A tryptophan sits at one end of the binding site on this Rap1a immunity protein domain-containing protein from Rhizobium, beside a helix rich in glycine and alanine. No experiment stands behind this account: every structure and binding verdict was computed.

Target sequence: MCAGLLCLPGGPALSKEKKVEFTVGDMLDHADEPRWFSAIVGAGKGIEGANLVMEGTKRPTLYCPPRRLAVTGDQYVRILRGYVEKNPDLAKQEMGSYGWIMAEALADTFPCRD

Starting minibinder, 64 residues: MFDFFKFKSKEELEKALKEKEKKFDEIVQKEFENGEDVGLSDEEIFEFFYTLTIMQIMYKYYFN

In silico complex, binder last:
């Protein structure tokens, strides 16, 4: 029985380091920093842009803001934070979920009437 | 406005979106987890999150 191959186990011991997963709550905790403020406002503007495309192509919109309302950067942060406070499990979502959560937050703030 | 209509199909958008999401993971890992500066300005961060977010939403709701 030959073990001539380098039969190395799968490398060093399994990592016991805590992975820091960047969450929506972590993003909000950094929202006063210009860099992460820019990320949050970018997300809000992206949702606004998508909403305009839906409207312009005669599809159901994601949310229904008043006409000519300009949502400021501070307002995007407050809208997202308020929604997460009402739904605290959302703070534990990974950062990749930020777009969906912002869209939900905007729809909560500016609901579409039936 | 972002020129979403450059994508002719859901599959074309999906390919571009996956590449953007891979870059997103690298930015988050380097900046937040590792404390590294990825070399993007605040303006570039804004544009990245803007573009990624509109692509994600349009992938889900525009192309069904």
């Amino acid at each position: 029985m030959c073990a001539g191959l380098l039969c190395l186990p799968g490398g060093p011991a399994l990592s016991k380091e805590k992975k820091v997963e960047f969450t929506v709550g972590d993003m909000l905790d950094h929202a006063d920093e210009p860099r992460w403020f820019s990320a949050i406002v970018g997300a809000g503007k992206g949702i606004e842009g998508a909403n305009l495309v839906m409207e312009g192509t005669k599809r159901p919109t994601l949310y229904c803001p008043p006409r000519r309302l300009a949502v400021t950067g501070d307002q995007y942060v407050r809208i997202l934070r308020g929604y997460v406070e009402k739904n605290p499990d959302l703070a534990k979502q990974e950062m990749g979920s930020y777009g969906w959560i912002m869209a939900e937050a905007l729809a909560d703030t500016f609901p579409c009437r039936d | 406005m972002f020129d979403f209509f450059k994508f002719k199909s859901k599959e074309e958008l999906e390919k571009a979106l996956k590449e953007k999401e891979k870059k997103f993971d690298e930015i988050v890992q380097k900046e937040f987890e590792n404390g590294e500066d990825v070399g993007l300005s605040d303006e570039e961060i804004f544009e990245f999150f803007y573009t990624l977010t509109i692509m994600q939403i349009m992938y889900k709701y525009y192309f069904n």

That tryptophan, target W100, met the end of the binder's second helix, which lay across target G42, G46 and A50. The binder's first helix reached target F22, R35 and M95. Each design was built on the best so far, called the reference, and compared with it.

## Design 1: I54Q+I57P

The complex with the binder bearing I54Q+I57P was predicted to be far looser than with the reference. Binder I54 had rested on target G46, and binder I57 among target I47, A50, L62 and W100. The variant could not be placed reliably, so its contacts were unknown. Proline may have disrupted the second helix, and glutamine put a polar group where a nonpolar one had been.

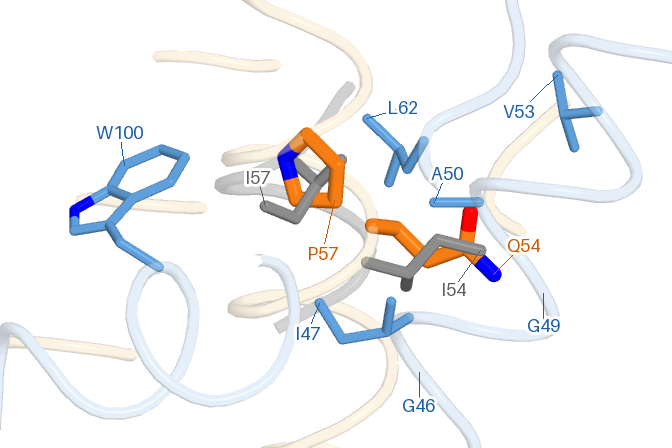
Binder I54Q+I57P laid onto the reference pose near target G46, I47, A50 and W100, with old side chains gray, new ones orange and target residues blue. The close-ups each come from a single predicted structure, whose polar contacts are dashed; the text counts only contacts that most of the models share.

## Design 2: E31D+Y62F

According to the prediction, E31D+Y62F made the binder neither clearly better nor worse at holding the target. Binder D31 kept the salt bridge to target R35. Binder F62 stayed against target T57 and R59, exchanged target M54 for V53, and lost a backbone hydrogen bond to R59. Retaining an acid and a ring probably explained the tie, and the reference stood.

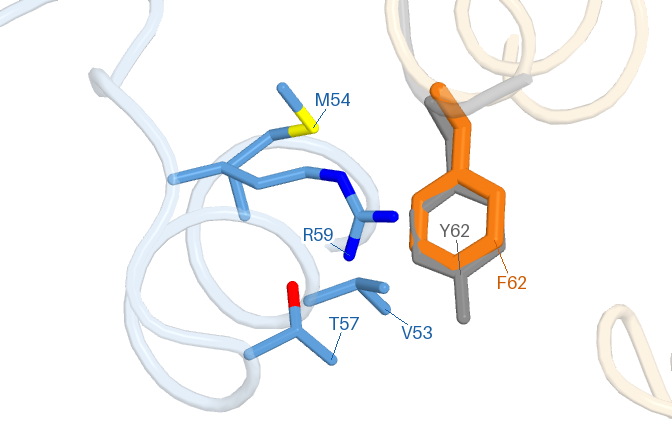
Binder Y62F beside target V53, M54, T57 and R59.

## Design 3: F24I+Y61I

The F24I+Y61I variant was scored against the reference, and its predicted binding was worse. Binder F24 had spanned target M95, G96 and Y98, whereas I24 reached only M95. Binder I61 kept target M54 but lost target L62, and the hydrogen bond from binder T53 to target Y98 disappeared. Isoleucine apparently covered less surface than either ring.

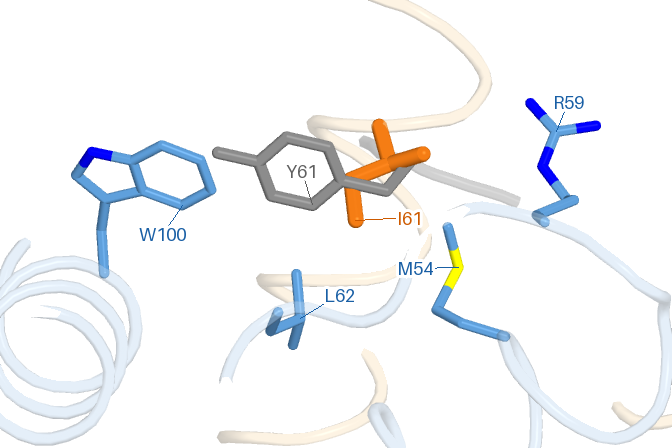
Binder Y61I beside target M54, R59, L62 and W100.

## Design 4: M58L+Y61F

Relative to the reference, M58L+Y61F was expected to bind better. Binder M58 had made no lasting contact, but L58 settled onto target A50, V53 and M54, a nonpolar patch suited to a compact hydrocarbon. Binder F61 touched target M54 and L62 as the tyrosine had. The new packing was a plausible cause, although neither substitution was tested alone. Both were carried forward in the new reference.

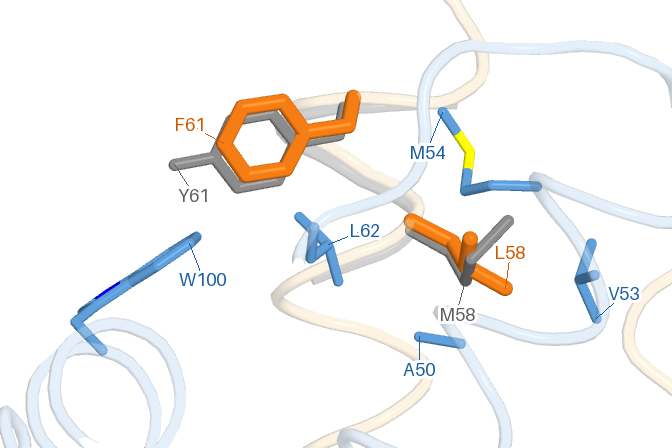
Binder M58L+Y61F beside target A50, V53, M54 and L62.

## Design 5: F49Y+F61S

Introduced into the binder, F49Y+F61S gave a severely compromised predicted affinity. Binder Y49 kept target A39 and G42 but lost M95 and Y98, perhaps for lack of room for its hydroxyl. Binder S61 gained a backbone hydrogen bond to target R59, yet no longer reached target L62. Either loss of packing could have mattered.

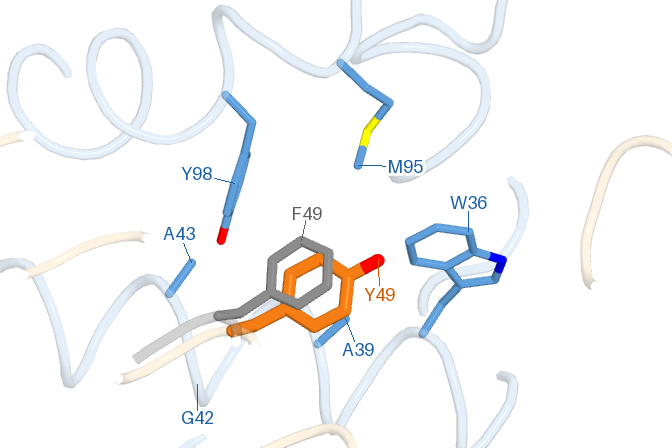
Binder F49Y among target A39, G42, M95 and Y98.

## Design 6: F46K+L58Y

The binder bearing F46K+L58Y was modelled as engaging the target much less tightly than the reference did. Binder K46 kept target S38, V41 and G42 but lost target K45, whose like charge may have repelled it. Binder Y58 found no stable hold on the patch that leucine had covered, and binder Y62 lost its packing against target V53, M54 and T57.

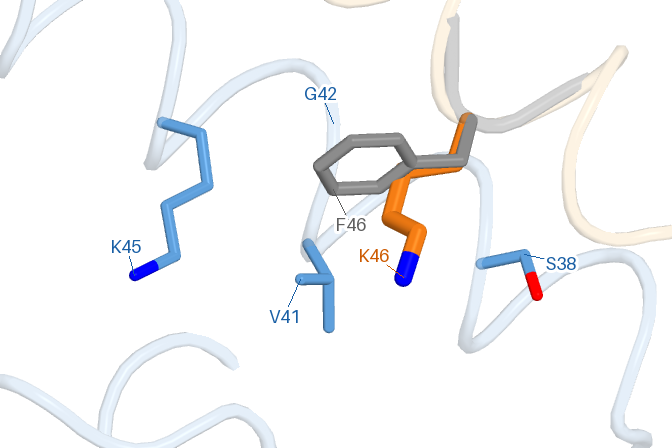
Binder F46K beside target S38, V41, G42 and K45.

## Design 7: F32M+I57V

With F32M+I57V, the predicted complex was looser than the reference complex. Binder M32 kept target F22 and added W36. Binder V57, one carbon smaller than isoleucine, retained target A50, L62 and W100 but fell short of I47. An underfilled pocket was one possible cause, and the loss of the binder's F32 ring another.

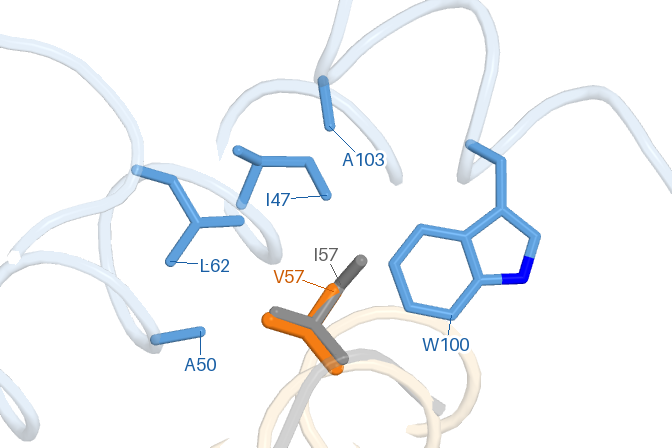
Binder I57V among target I47, A50, L62 and W100.

## Design 8: L40E+F49W

The calculation indicated that L40E+F49W made the binder worse at holding the target. Binder E40 preserved the loop's backbone hydrogen bond to target R35. Binder W49 kept target A39, G42 and M95 but lost Y98. Tyrosine had lost that contact too, suggesting a space that fitted phenylalanine better than bulkier aromatics.

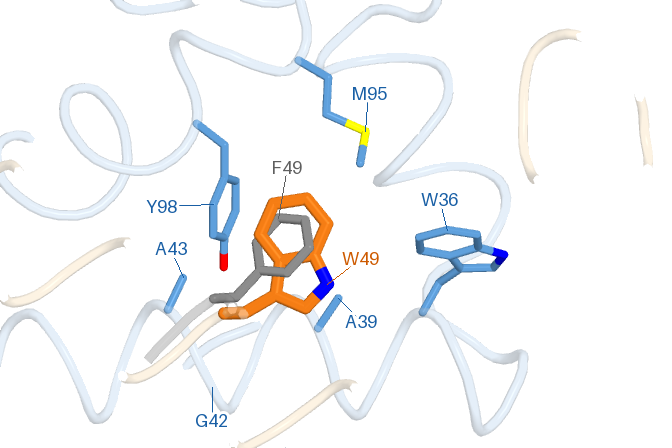
Binder F49W among target A39, G42, M95 and Y98.

## Design 9: L40Y+L58F

When L40Y+L58F was compared with the reference, its computed binding was judged worse. Binder Y40 kept the backbone hydrogen bond to target R35, and binder F58 still covered target A50, V53 and M54. However, binder F61 lost target M54, and binder F5 lost target T57. The new ring at binder position 58 may have displaced its neighbours.

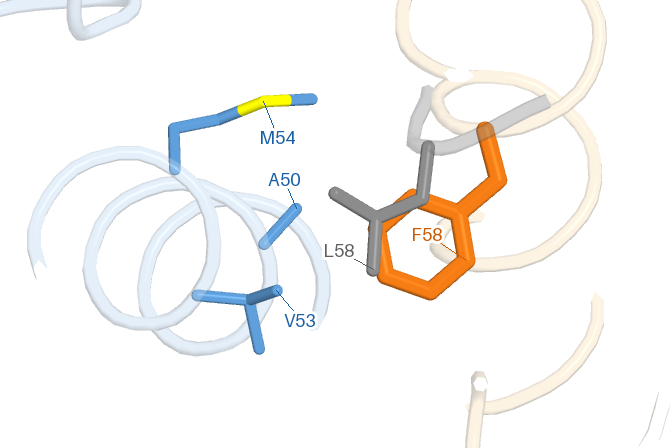
Binder L58F against target A50, V53 and M54.

## Design 10: I54K+L58N

Against the reference, I54K+L58N was predicted to bind far worse. Binder K54 stayed on target G46 but lost G49, while binder N58 made no persistent contact with the target. Both substitutions presented polar groups to a surface with no side chains to pair with them, which probably made burial costly.

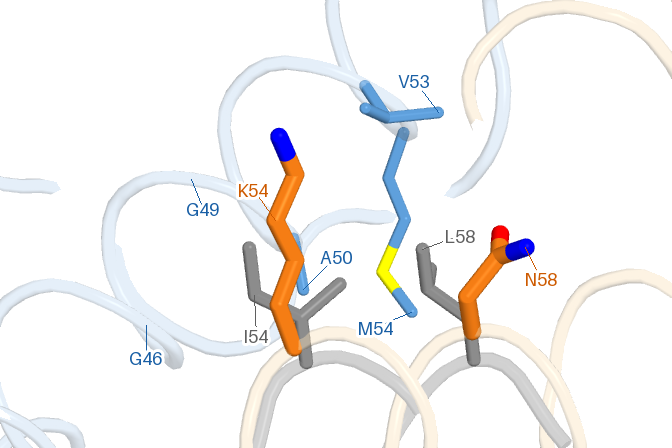
Binder I54K+L58N along target G46, G49, A50, V53 and M54.

## Design 11: F5M+L58T

Placed in the binder, F5M+L58T sharply reduced the computed affinity. Binder M5 did not maintain the phenylalanine's contact with target T57. Binder T58 only grazed target A50, and binder Y62 lost target V53 and M54. Threonine was probably too short and polar to replace leucine, though F5M may have shared the cost.

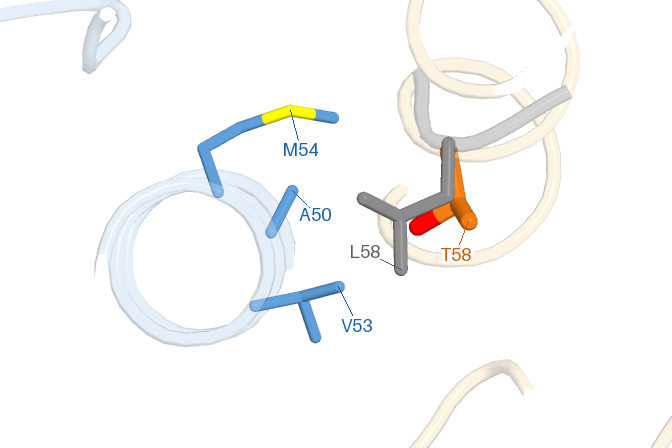
Binder L58T near target A50, V53 and M54.

## Design 12: D42E+L58F

The binder carrying D42E+L58F was expected to engage the target less tightly than the reference did. Binder E42 touched target P34 and R35 but lacked the aspartate's salt bridge to R35. Binder F58 reached target A50 and V53, this time without M54. Both designs containing L58F lost ground, hinting that leucine fitted better, although each had a second substitution.

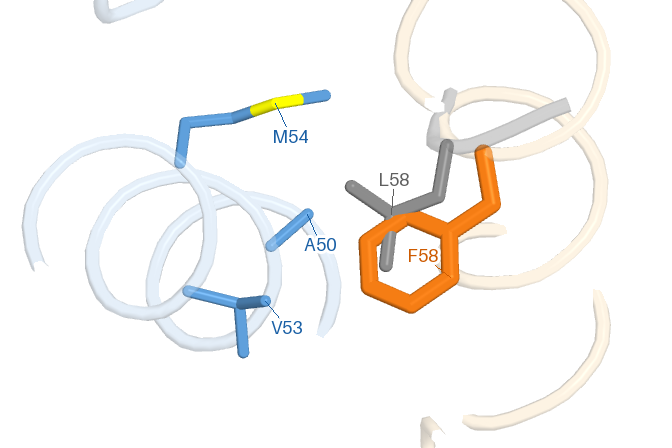
Binder L58F beside target A50, V53 and M54.

## Design 13: I57M+F61L

The complex formed with I57M+F61L was predicted to be about as tight as the reference complex. Binder M57 kept target I47, A50 and W100, trading target L62 for G99. Binder L61 preserved the contacts with target M54 and L62. Both sites seemed to accept these alternative nonpolar shapes, but the reference was unchanged.

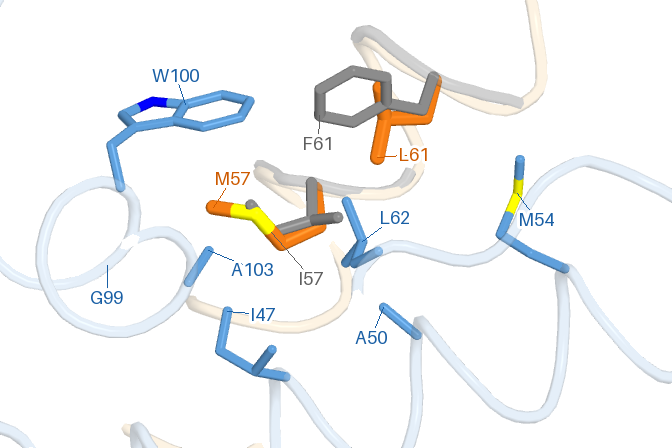
Binder I57M+F61L among target I47, A50, M54, L62, G99 and W100.

## Design 14: E31M+F61L

By the prediction, E31M+F61L made the binder better at holding the target. Binder M31 gave up the salt bridge to target R35, instead making a backbone hydrogen bond to it and lying against both R35 and target W36. Binder L61 added target W100 to its contacts, and binder F32 gained target M27 and M95. Target R35 also lost its salt bridge with binder D42 and its hydrogen bond with binder L40.

Wider nonpolar packing apparently outweighed the lost charge pairs. The tie in design 13, which shared F61L, hinted at a role for E31M without isolating it. Both substitutions passed into the new reference.

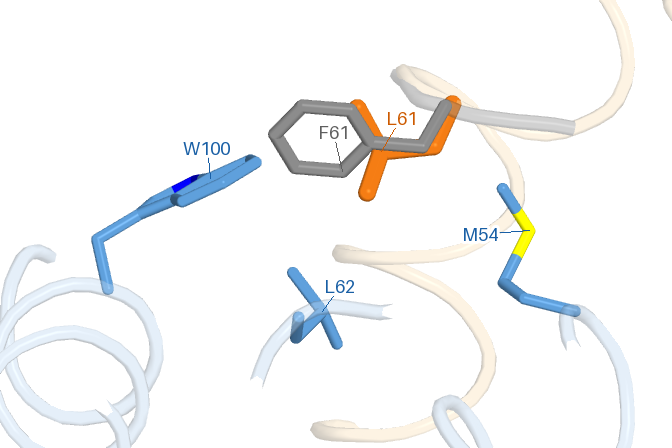
Binder F61L beside target M54, L62 and W100.

## Design 15: F32K+Y50K

The F32K+Y50K variant was assessed against the reference, and its modelled binding was worse. Binder F32 had nestled among target F22, D26, M27, H30, W36 and M95, of which lysine retained only F22. Binder K50 kept target G42 and K45 but lost G46. A charged chain was probably a poor replacement for the well-surrounded F32 ring.

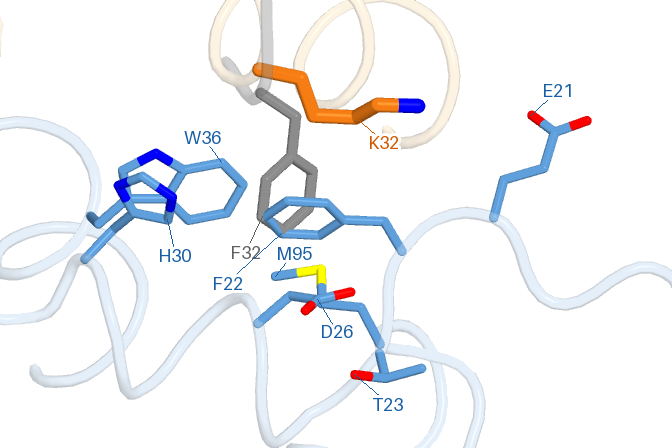
Binder F32K near target F22, D26, H30, W36 and M95.

## Design 16: Y50K+I54M

Compared with the reference, Y50K+I54M was expected to bind about the same. Binder K50 again lost target G46, while binder M54 extended from target G46 to G49 and A50. The added packing may have offset a loss, or both substitutions may have been nearly neutral. Neither was kept.

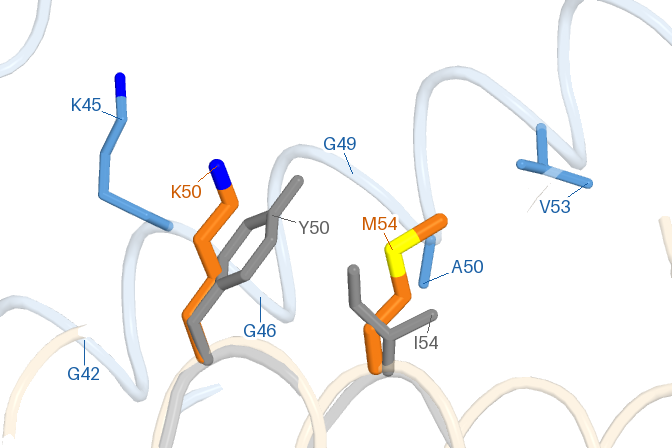
Binder Y50K+I54M along target G42, K45, G46, G49 and A50.

## Design 17: F32K+I54M

Introduced together, F32K+I54M lowered the predicted affinity. Binder M54 again covered target G46, G49 and A50. Binder K32 touched only target F22, which binder V28 and Q29 no longer reached. Since Y50K and I54M had been tolerated together, F32K was the likeliest cause of the decline here and in design 15.

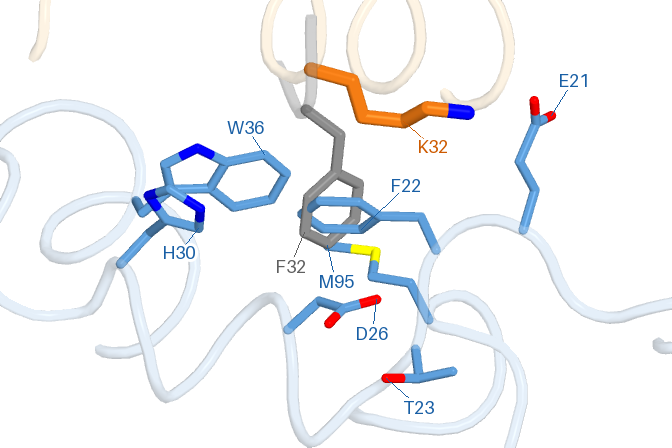
Binder F32K beside target F22, D26, H30, W36 and M95.

## The interface as a whole

The best overall was design 14, carrying E31M+M58L+Y61L relative to the start, and it was predicted to bind far better than the starting binder, with a confidently modelled interface.

Final sequence: MFDFFKFKSKEELEKALKEKEKKFDEIVQKMFENGEDVGLSDEEIFEFFYTLTIMQILYKLYFN

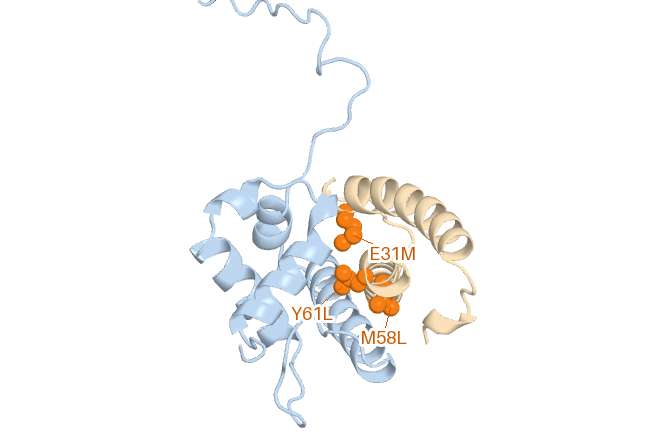
The whole final complex, with the target pale blue, the binder pale orange and the side chains changed by E31M+M58L+Y61L as orange spheres.

The predictions favored closely fitting nonpolar side chains, although substitutions came in pairs and each positional preference remained an inference. On the binder's second helix, they favored leucine at 58 for target A50, V53 and M54, isoleucine or methionine at 57 to reach target I47 and W100, and leucine or phenylalanine at 61 for target M54 and L62. Binder F46 and F49 covered the surface around target G42, while binder T53, never substituted, hydrogen-bonded to target Y98. On the first helix, the preferred residues were phenylalanine at 24 for target M95 and Y98, methionine at 31 for target R35 and W36, and phenylalanine at 32 for the pocket beside target F22. Binder positions 50 and 54 tolerated lysine and methionine, respectively, as a pair.

The predictions disfavored designs with proline in the second helix, polar or aromatic residues at binder position 58, lysine at 32 or 46, bulkier aromatics at 49, or side chains that fell short of their partners at 24, 57 or 61. Salt bridges to target R35 appeared dispensable when nonpolar packing grew in their place.